The starting design is an antibody Fv modelled against a phage protein from Lactococcus. Structures and outcomes are all computed, and no verdict on binding has been checked by experiment. Residues are numbered sequentially along each chain.

Target: MTPKQKLLNDIKEGMTNGSVTLSVDIVIPDMPRKETVINHRDNFLVKHDYYEKAYDDSLRLLTNSEIRIASYRIGTNYVEVPE

Starting design: VH: EVQLQESGPSLVKPSQTLSLTCSVTGDSINAVFWSWIRKFPGNKLEYMGYITMFGGDYYHPSLKSRISITRDTSKNQHYLQLSSVTTEDTATYYCANSPPAYWGEGTLVTVSA VL: DIVLTQSPATLSVTPGDSVSLSCRASQSVSTYLHWYQQKSHESPRLLIKYASTRLSGIPSRFSGSGSGTDFTLSINSVETEDFGMYFCQQGYTKPFTFGGGTKLEIK

Predicted starting complex, target first:
Amino acid sequence: MTPKQKLLNDIKEGMTNGSVTLSVDIVIPDMPRKETVINHRDNFLVKHDYYEKAYDDSLRLLTNSEIRIASYRIGTNYVEVPE
Amino acid sequence: EVQLQESGPSLVKPSQTLSLTCSVTGDSINAVFWSWIRKFPGNKLEYMGYITMFGGDYYHPSLKSRISITRDTSKNQHYLQLSSVTTEDTATYYCANSPPAYWGEGTLVTVSA
Amino acid sequence: DIVLTQSPATLSVTPGDSVSLSCRASQSVSTYLHWYQQKSHESPRLLIKYASTRLSGIPSRFSGSGSGTDFTLSINSVETEDFGMYFCQQGYTKPFTFGGGTKLEIK
């Protein structure tokens, strides 16, 4: 299972198990810290569709592969994404 | 090359909302952060906050209750809204790609009765 | 908040002099320290990013050094177009902060 497919599956599971937030940590080149994006459950479907379109199978941004999702948390499920 | 230009009113009354537009021209494909910085009389600079291309935002804690930064990608514009202004909000306002900051032209906003 | 203290507040020089402007951080900012120049009636211009990387188009008489808490902007042989304000800014820890500036003026 690719990192992207795992993220998409975890978001779908979060919709059914009552998870409230999805927290995504993004690595941006030349920044000292990851940028965290917090998504409330009302936006899970919109964000699922966005991540499906905008990122490759390794969770790197299609328009700039130096930008990547490094980790995410949904409910108690924390996942680190391999480089 | 990216060029940034602020527009909006130069005079705002106390208690009103300050609304500014940043118009971006040129190649913006590498711009991740869309931010606002202001310079007070006396040369004090304040980094007000940003929105990212990912939809995340950050605001200076002292402004968090009254600031909003939004964007319209179809117009290549982003916006500052600062509510409940006082005379202490008188400053030159800059939009920027930052950090490090690549500054727009700046627009002086005076808050006065 | 990380406080950036710039010294001196004013630096009066004759064209041709070489000068150093100091920026001291209240805690480490690693190399995430940037320098800007602002001339009268202009917007700030980025000179040096990440402590020591000079932007394309910035004259070689400008250089930056330092890491952690102590940073220096050096101007070798000041030219008349160099007079104005110089600000440092840290991009390491939010809120991002600026120094109070150094005014470079003609003696």
């Amino acid at each position: 299972m690719t990192p992207k497919q795992k993220l998409l599956n975890d978001i779908k599971e979060g919709m059914t198990n009552g998870s409230v937030t999805l927290s995504v940590d993004i690595v941006i080149p030349d920044m000292p810290r990851k940028e965290t994006v917090i998504n409330h459950r009302d936006n899970f479907l919109v964000k699922h569709d966005y991540y499906e379109k905008a990122y490759d199978d390794s969770l790197r941004l299609l328009t700039n592969s130096e930008i990547r999702i490094a980790s995410y948390r949904i409910g108690t499920n924390y996942v680190e994404v391999p480089e | 090359e990216v060029q940034l230009q602020e527009s909006g009113p130069s005079l705002v009354k106390p208690s009103q909302t300050l609304s500014l537009t940043c118009s971006v021209t040129g190649d913006s494909i590498n711009a991740v952060f869309w931010s606002w910085i202001r310079k007070f009389p006396g040369n004090k600079l304040e980094y007000m906050g940003y929105i990212t291309m990912f939809g995340g935002d950050y605001y200076h804690p002292s402004l968090k209750s009254r600031i909003s930064i939004t964007r319209d990608t179809s117009k290549n514009q982003h916006y500052l809204q600062l509510s409940s202004v006082t005379t202490e909000d008188t400053a030159t306002y800059y939009c920027a790609n930052s950090p490090p900051a690549y500054w727009g032209e700046g627009t002086l906003v005076t808050v006065s009765a | 908040d990380i406080v950036l203290t710039q010294s001196p507040a004013t630096l009066s020089v004759t064209p041709g002099d070489s000068v150093s402007l100091s920026c001291r951080a209240s805690q480490s900012v690693s190399t995430y320290l940037h320098w800007y120049q602002q001339k009268s009636h202009e917007s700030p211009r980025l000179l040096i990013k990440y402590a020591s990387t000079r932007l394309s188009g910035i004259p070689s008489r400008f250089s930056g050094s330092g890491s952690g808490t102590d940073f220096t902007l050096s101007i070798n042989s000041v030219e008349t177009e160099d007079f104005g304000m110089y600000f440092c800014q840290q991009g390491y820890t939010k809120p991002f902060t600026f120094g109070g500036g150094t005014k470079l003026e003609i003696k």

The Fv sits around the target's stretch from Ile26 to Glu35. Heavy-chain Phe54 rests on target Ile26, Ile28 and Ile67, and heavy-chain Phe33 on target Ile28, Met31 and Glu35. Heavy-chain Pro99 and light-chain Tyr32 also meet Met31, while light-chain Tyr32 and Tyr92 cover target Pro32. Target Asp30, Arg33 and Glu35 supply the polar contacts. Each round mutates the reference, the best design so far.

## Round 1

With heavy-chain p.Phe54Tyr and p.Pro99Leu and light-chain p.Tyr32Arg and p.Phe96Gln installed, the Fv is predicted to be a far inferior binder. No reliable pose emerges. The mutations add a hydroxyl at the target's isoleucine patch and alter three neighbours of its Met31. Polar groups may suit these greasy surfaces poorly, but no single mutation can be blamed.

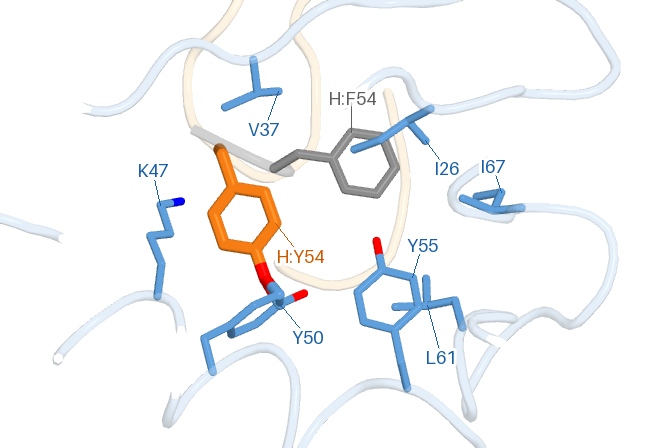
Heavy-chain p.Phe54Tyr near target Ile26 and Ile67, with the old side chain gray, the new one orange and target residues blue. The close-ups each come from a single predicted structure, whose polar contacts are dashed; some don't hold up in repeat predictions, and the text doesn't count them.

## Round 2

Bearing heavy-chain p.Phe54Arg and p.Pro99Ser and light-chain p.Tyr32Leu and p.Lys94Pro, the Fv is expected to bind much less strongly. Its placement is uncertain. Arginine brings charge to the isoleucine patch, two rings beside target Met31 disappear, and proline cannot reproduce the salt bridge from light-chain Lys94 to target Glu35.

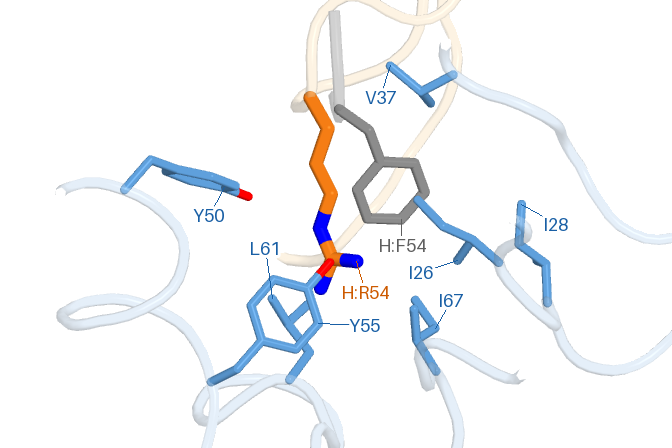
Heavy-chain p.Phe54Arg, laid onto the earlier pose, with target Ile26, Ile28 and Ile67.

## Round 3

Against the target, the variant with heavy-chain p.Phe33Ser and p.Tyr50Trp is predicted to perform far worse than the reference. It has no dependable pose. Serine is probably too small to replace the ring against target Ile28 and Met31, and tryptophan lacks the hydroxyl of heavy-chain Tyr50, which hydrogen-bonds to target Glu35.

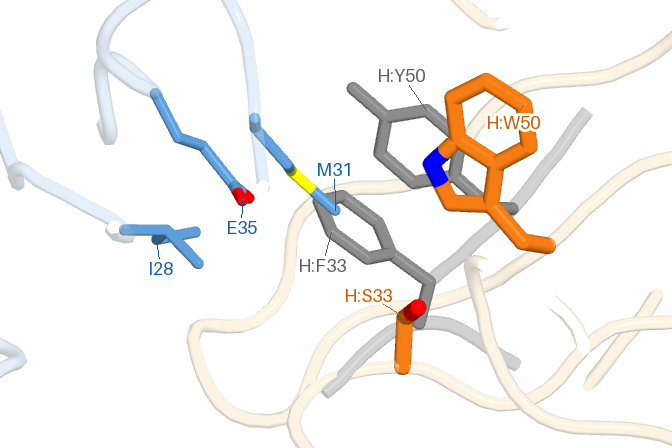
Heavy-chain p.Phe33Ser and p.Tyr50Trp with target Ile28, Met31 and Glu35.

## Round 4

With heavy-chain p.Phe54Gly and light-chain p.Tyr92Trp, the model yields an inferior binder. Glycine gives up all three isoleucines and only grazes target Lys47 and Tyr50. Tryptophan keeps the contact with target Pro32 and the backbone hydrogen bond to Arg33, but stops packing against that arginine. Lost nonpolar contact is the likely cost.

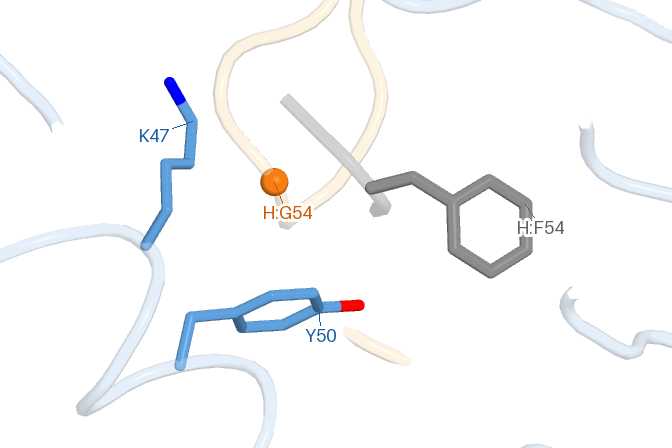
Heavy-chain p.Phe54Gly with target Lys47 and Tyr50, the old binder laid onto the new pose.

## Round 5

Carrying heavy-chain p.Phe54Leu and light-chain p.Tyr32Lys, the Fv is predicted to bind far more weakly. The model cannot place it convincingly. Leucine is hydrophobic but smaller than phenylalanine, and lysine sets a charge where a ring covered target Met31 and Pro32. Either site may need an aromatic face.

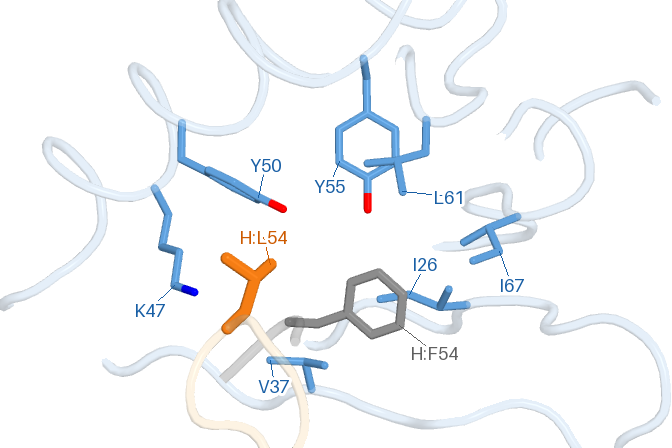
Heavy-chain p.Phe54Leu, laid onto the earlier pose, with target Ile26 and Ile67.

## Round 6

The variant with heavy-chain p.Tyr50Asn and light-chain p.Tyr92His falls far below the reference in the prediction. No clear pose is found. Asparagine can donate a hydrogen bond but may be too short to reach target Glu35, while histidine offers target Pro32 and Arg33 a smaller ring.

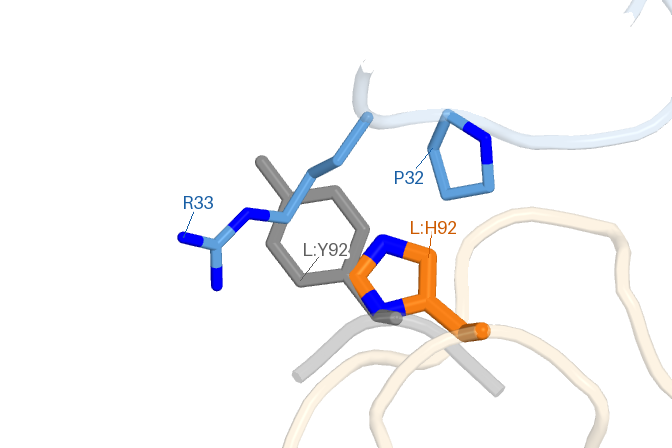
Light-chain p.Tyr92His with target Pro32 and Arg33.

## Round 7

With heavy-chain p.Tyr50Asp and p.Pro99Glu in place, the Fv is expected to prove a much poorer binder. Its pose is unresolved. One carboxylate replaces a hydrogen-bond donor to target Glu35, inviting repulsion, and the other replaces a nonpolar neighbour of target Met31.

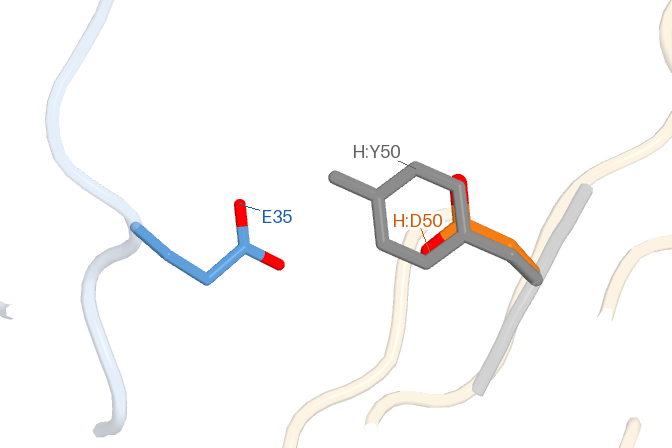
Heavy-chain p.Tyr50Asp with target Glu35.

## Round 8

Bearing heavy-chain p.Asp57Pro and p.Pro99Leu, the Fv binds less strongly in the model. Position 57 has no lasting target contact either way, and leucine meets target Asp30 where proline met Met31. Light-chain Tyr32 loses Met31, light-chain Tyr50 loses its hydrogen bond to the Asp30 backbone, and heavy-chain Phe33 leaves target Ile28. New heavy-chain packing on target Met31, Leu61 and Ile67 apparently does not compensate.

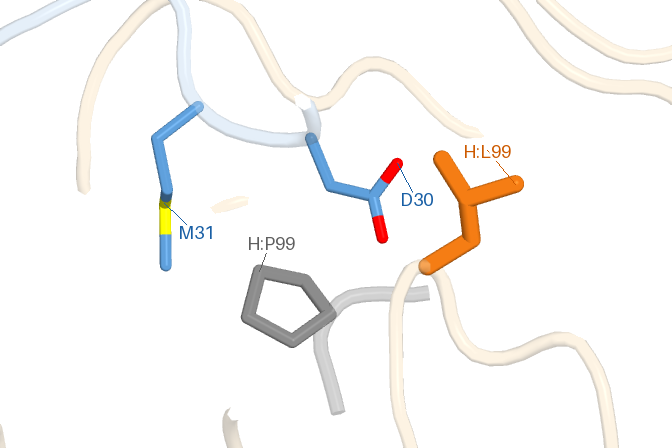
Heavy-chain p.Pro99Leu with target Asp30 and Met31.

## Round 9

Against the target, the variant with light-chain p.Tyr32Glu and p.Tyr50Glu is computed to fare far worse than the reference. No trustworthy pose results. The tyrosines covered target Asp30, Met31 and Pro32. Glutamates remove that ring surface and probably repel Asp30.

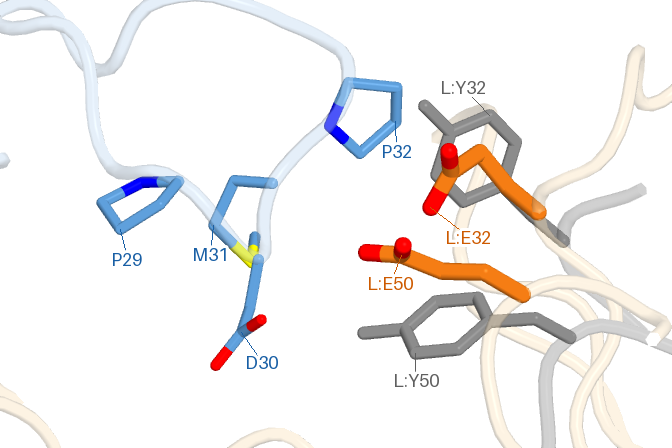
Light-chain p.Tyr32Glu and p.Tyr50Glu with target Asp30, Met31 and Pro32.

## Round 10

With heavy-chain p.Thr52Asn and light-chain p.Thr93Asp installed, the Fv is predicted to be a superior binder. Heavy-chain Thr52 made no steady contact, whereas asparagine hydrogen-bonds to target Glu35. Light-chain Asp93 turns threonine's hydrogen bond with target Arg33 into a salt bridge. Both complement a target charge, so either may contribute, and both enter the reference.

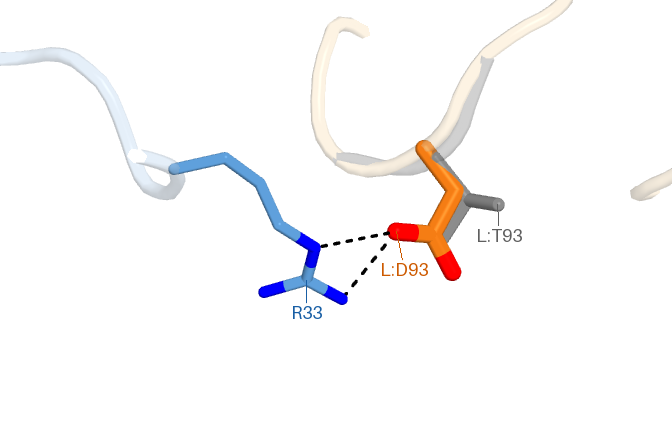
Light-chain p.Thr93Asp with target Arg33.

## Round 11

Bearing heavy-chain p.Met53Ile and light-chain p.Tyr92Asp, the Fv is expected to bind more strongly. Aspartate gives up tyrosine's packing on target Pro32 and Arg33, but keeps the backbone hydrogen bond and adds a second salt bridge to Arg33. Light-chain Asp93 now packs against that arginine too. Isoleucine only brushes target Tyr50 and Leu61, where methionine packed on Leu61, so charge pairing is the likelier explanation. Both mutations are carried forward.

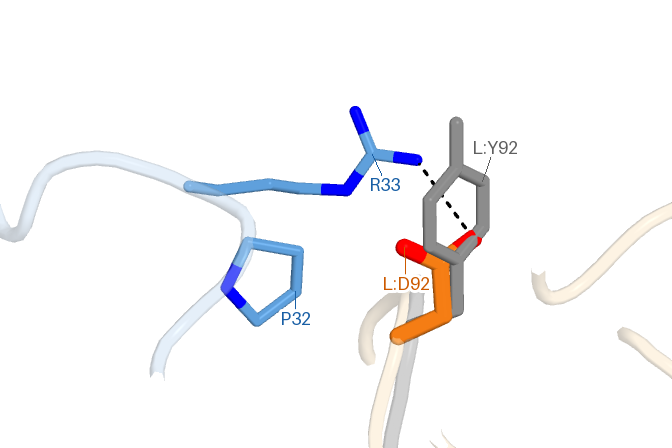
Light-chain p.Tyr92Asp with target Pro32 and Arg33.

## Round 12

The variant with heavy-chain p.Phe54Gln and light-chain p.Tyr50Lys, p.Asp92Asn and p.Phe96Ile is predicted to perform worse than the reference. Glutamine keeps target Ile26 and gains contacts that include hydrogen bonds to target Tyr51 and Tyr55, but leaves Ile28 and Ile67. Lysine drops the hydrogen bond to the target's Asp30 backbone, asparagine forfeits a salt bridge to Arg33, and isoleucine loses a faint contact with Met31. The gains seem not to repay these losses.

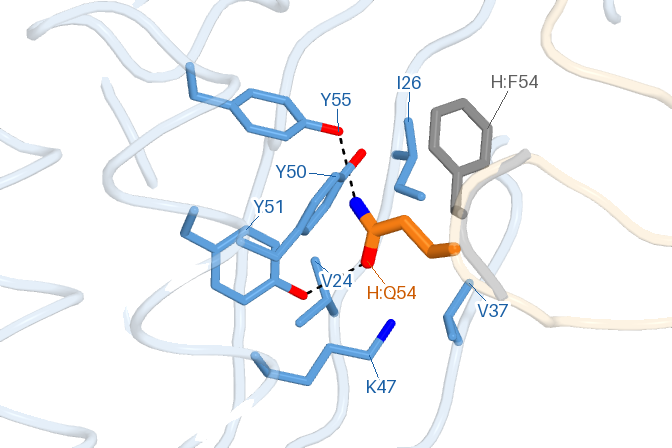
Heavy-chain p.Phe54Gln with target Ile26, Tyr51 and Tyr55.

## Round 13

With heavy-chain p.Tyr50Trp and light-chain p.Tyr50Arg, the model gives a far inferior binder. Tryptophan loses the hydrogen bond to target Glu35 and scarcely reaches it. Arginine forms a salt bridge with target Asp30 but gives up the hydrogen bond to its backbone. Heavy-chain Pro99 also leaves target Met31, and heavy-chain Phe54 loses a backbone hydrogen bond to target Lys47. One new charge pair appears insufficient to offset this.

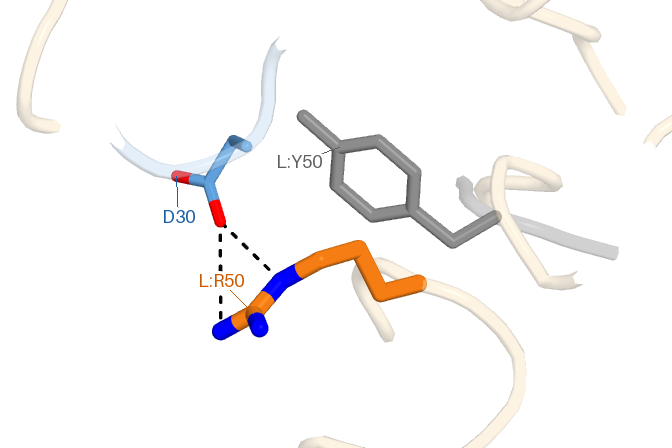
Light-chain p.Tyr50Arg with target Asp30.

## Round 14

Carrying heavy-chain p.Asn52Ser and light-chain p.Tyr50Ser, the Fv is predicted to bind much more weakly. Heavy-chain Ser52 makes no hydrogen bond to target Glu35, and heavy-chain Tyr50 stops packing there. Light-chain Ser50 hydrogen-bonds to target Asp30, which also gains a salt bridge from light-chain Lys49, but tyrosine's packing and its bond to the backbone are gone. Both serines may be too short to reproduce the old fit.

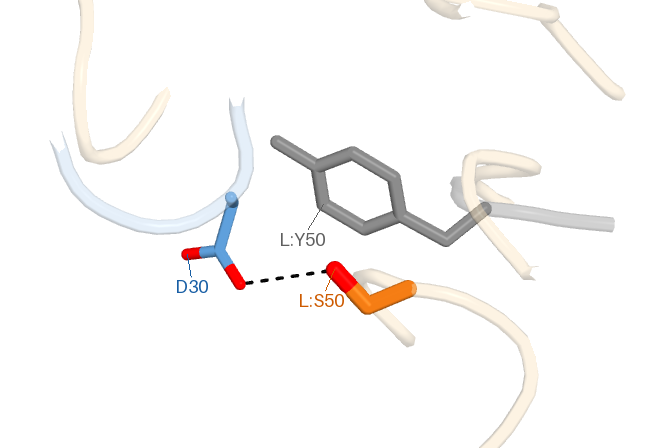
Light-chain p.Tyr50Ser with target Asp30.

## Round 15

Against the target, the variant with heavy-chain p.Tyr50Lys, p.Asn52Arg and p.Gly56Met and light-chain p.Tyr32Trp is expected to do far worse than the reference. No credible pose is obtained. Lysine and arginine complement target Glu35 in charge, yet replace two of its hydrogen-bond partners. Added bulk near target Val37 and Pro32 could also crowd the interface.

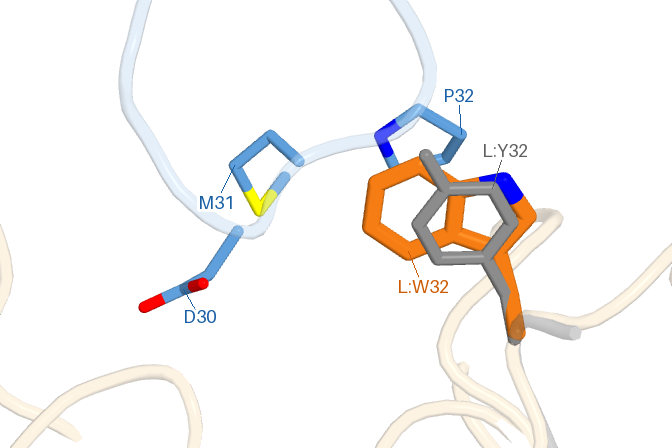
Light-chain p.Tyr32Trp with target Asp30, Met31 and Pro32.

## Round 16

With heavy-chain p.Val32Ile and light-chain p.Arg54Leu, p.Gly91Phe and p.Phe96Trp installed, the Fv is predicted to be a superior binder. Three marginal contacts become packing contacts: heavy-chain Ile32 on target Ile28 and Ile67, light-chain Phe91 on target Met31 and Pro32, and light-chain Trp96 on Met31. Light-chain position 54 stays clear of the target. Heavy-chain Phe33 loses Ile28 and heavy-chain Pro99 loses Met31, but the larger side chains plausibly fill the space better. All four mutations are kept.

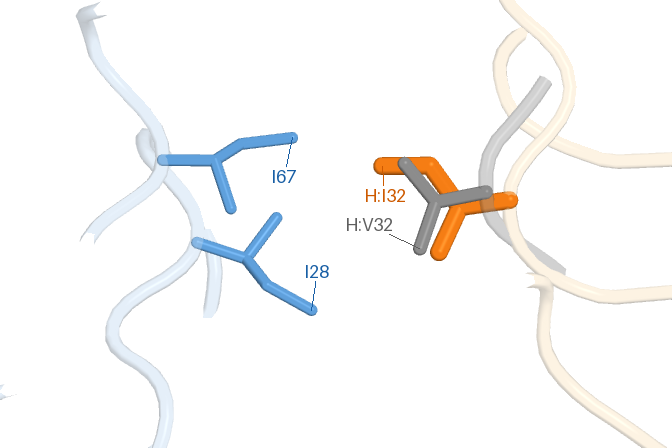
Heavy-chain p.Val32Ile with target Ile28 and Ile67.

## What the target wants

The best design combines the mutations of rounds 10, 11 and 16. It has a confidently modelled interface and is predicted to bind far better than the start.

Final design: VH: EVQLQESGPSLVKPSQTLSLTCSVTGDSINAIFWSWIRKFPGNKLEYMGYINIFGGDYYHPSLKSRISITRDTSKNQHYLQLSSVTTEDTATYYCANSPPAYWGEGTLVTVSA VL: DIVLTQSPATLSVTPGDSVSLSCRASQSVSTYLHWYQQKSHESPRLLIKYASTLLSGIPSRFSGSGSGTDFTLSINSVETEDFGMYFCQQFDDKPWTFGGGTKLEIK

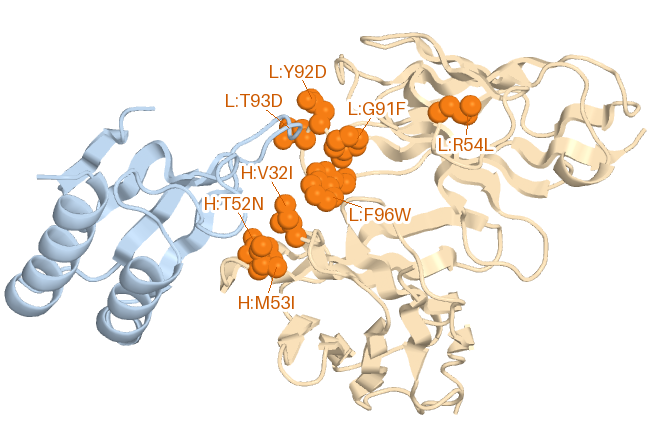
The whole final complex, with the target pale blue, the binder pale orange and side chains that differ from the start as orange spheres.

Since mutations always came in groups, individual preferences remain inferences. The predictions favor nonpolar cover for target Ile26, Ile28 and Ile67, supplied by heavy-chain Phe54 and Ile32. Around target Met31 and Pro32 they favor aromatic rings: heavy-chain Phe33 and light-chain Tyr32, Phe91 and Trp96.

Target Arg33 is best served by aspartates at light-chain 92 and 93. Target Glu35 takes hydrogen bonds from heavy-chain Tyr50 and Asn52 and a salt bridge from light-chain Lys94, while target Asp30 suits light-chain Tyr50, which packs against it and bonds to its backbone.

The predictions argue against replacing heavy-chain Phe54, light-chain Tyr32 or either chain's Tyr50, against placing acids beside target Asp30 or Glu35, and against trading a well-fitted neutral hydrogen-bond donor at those two sites for a positive charge.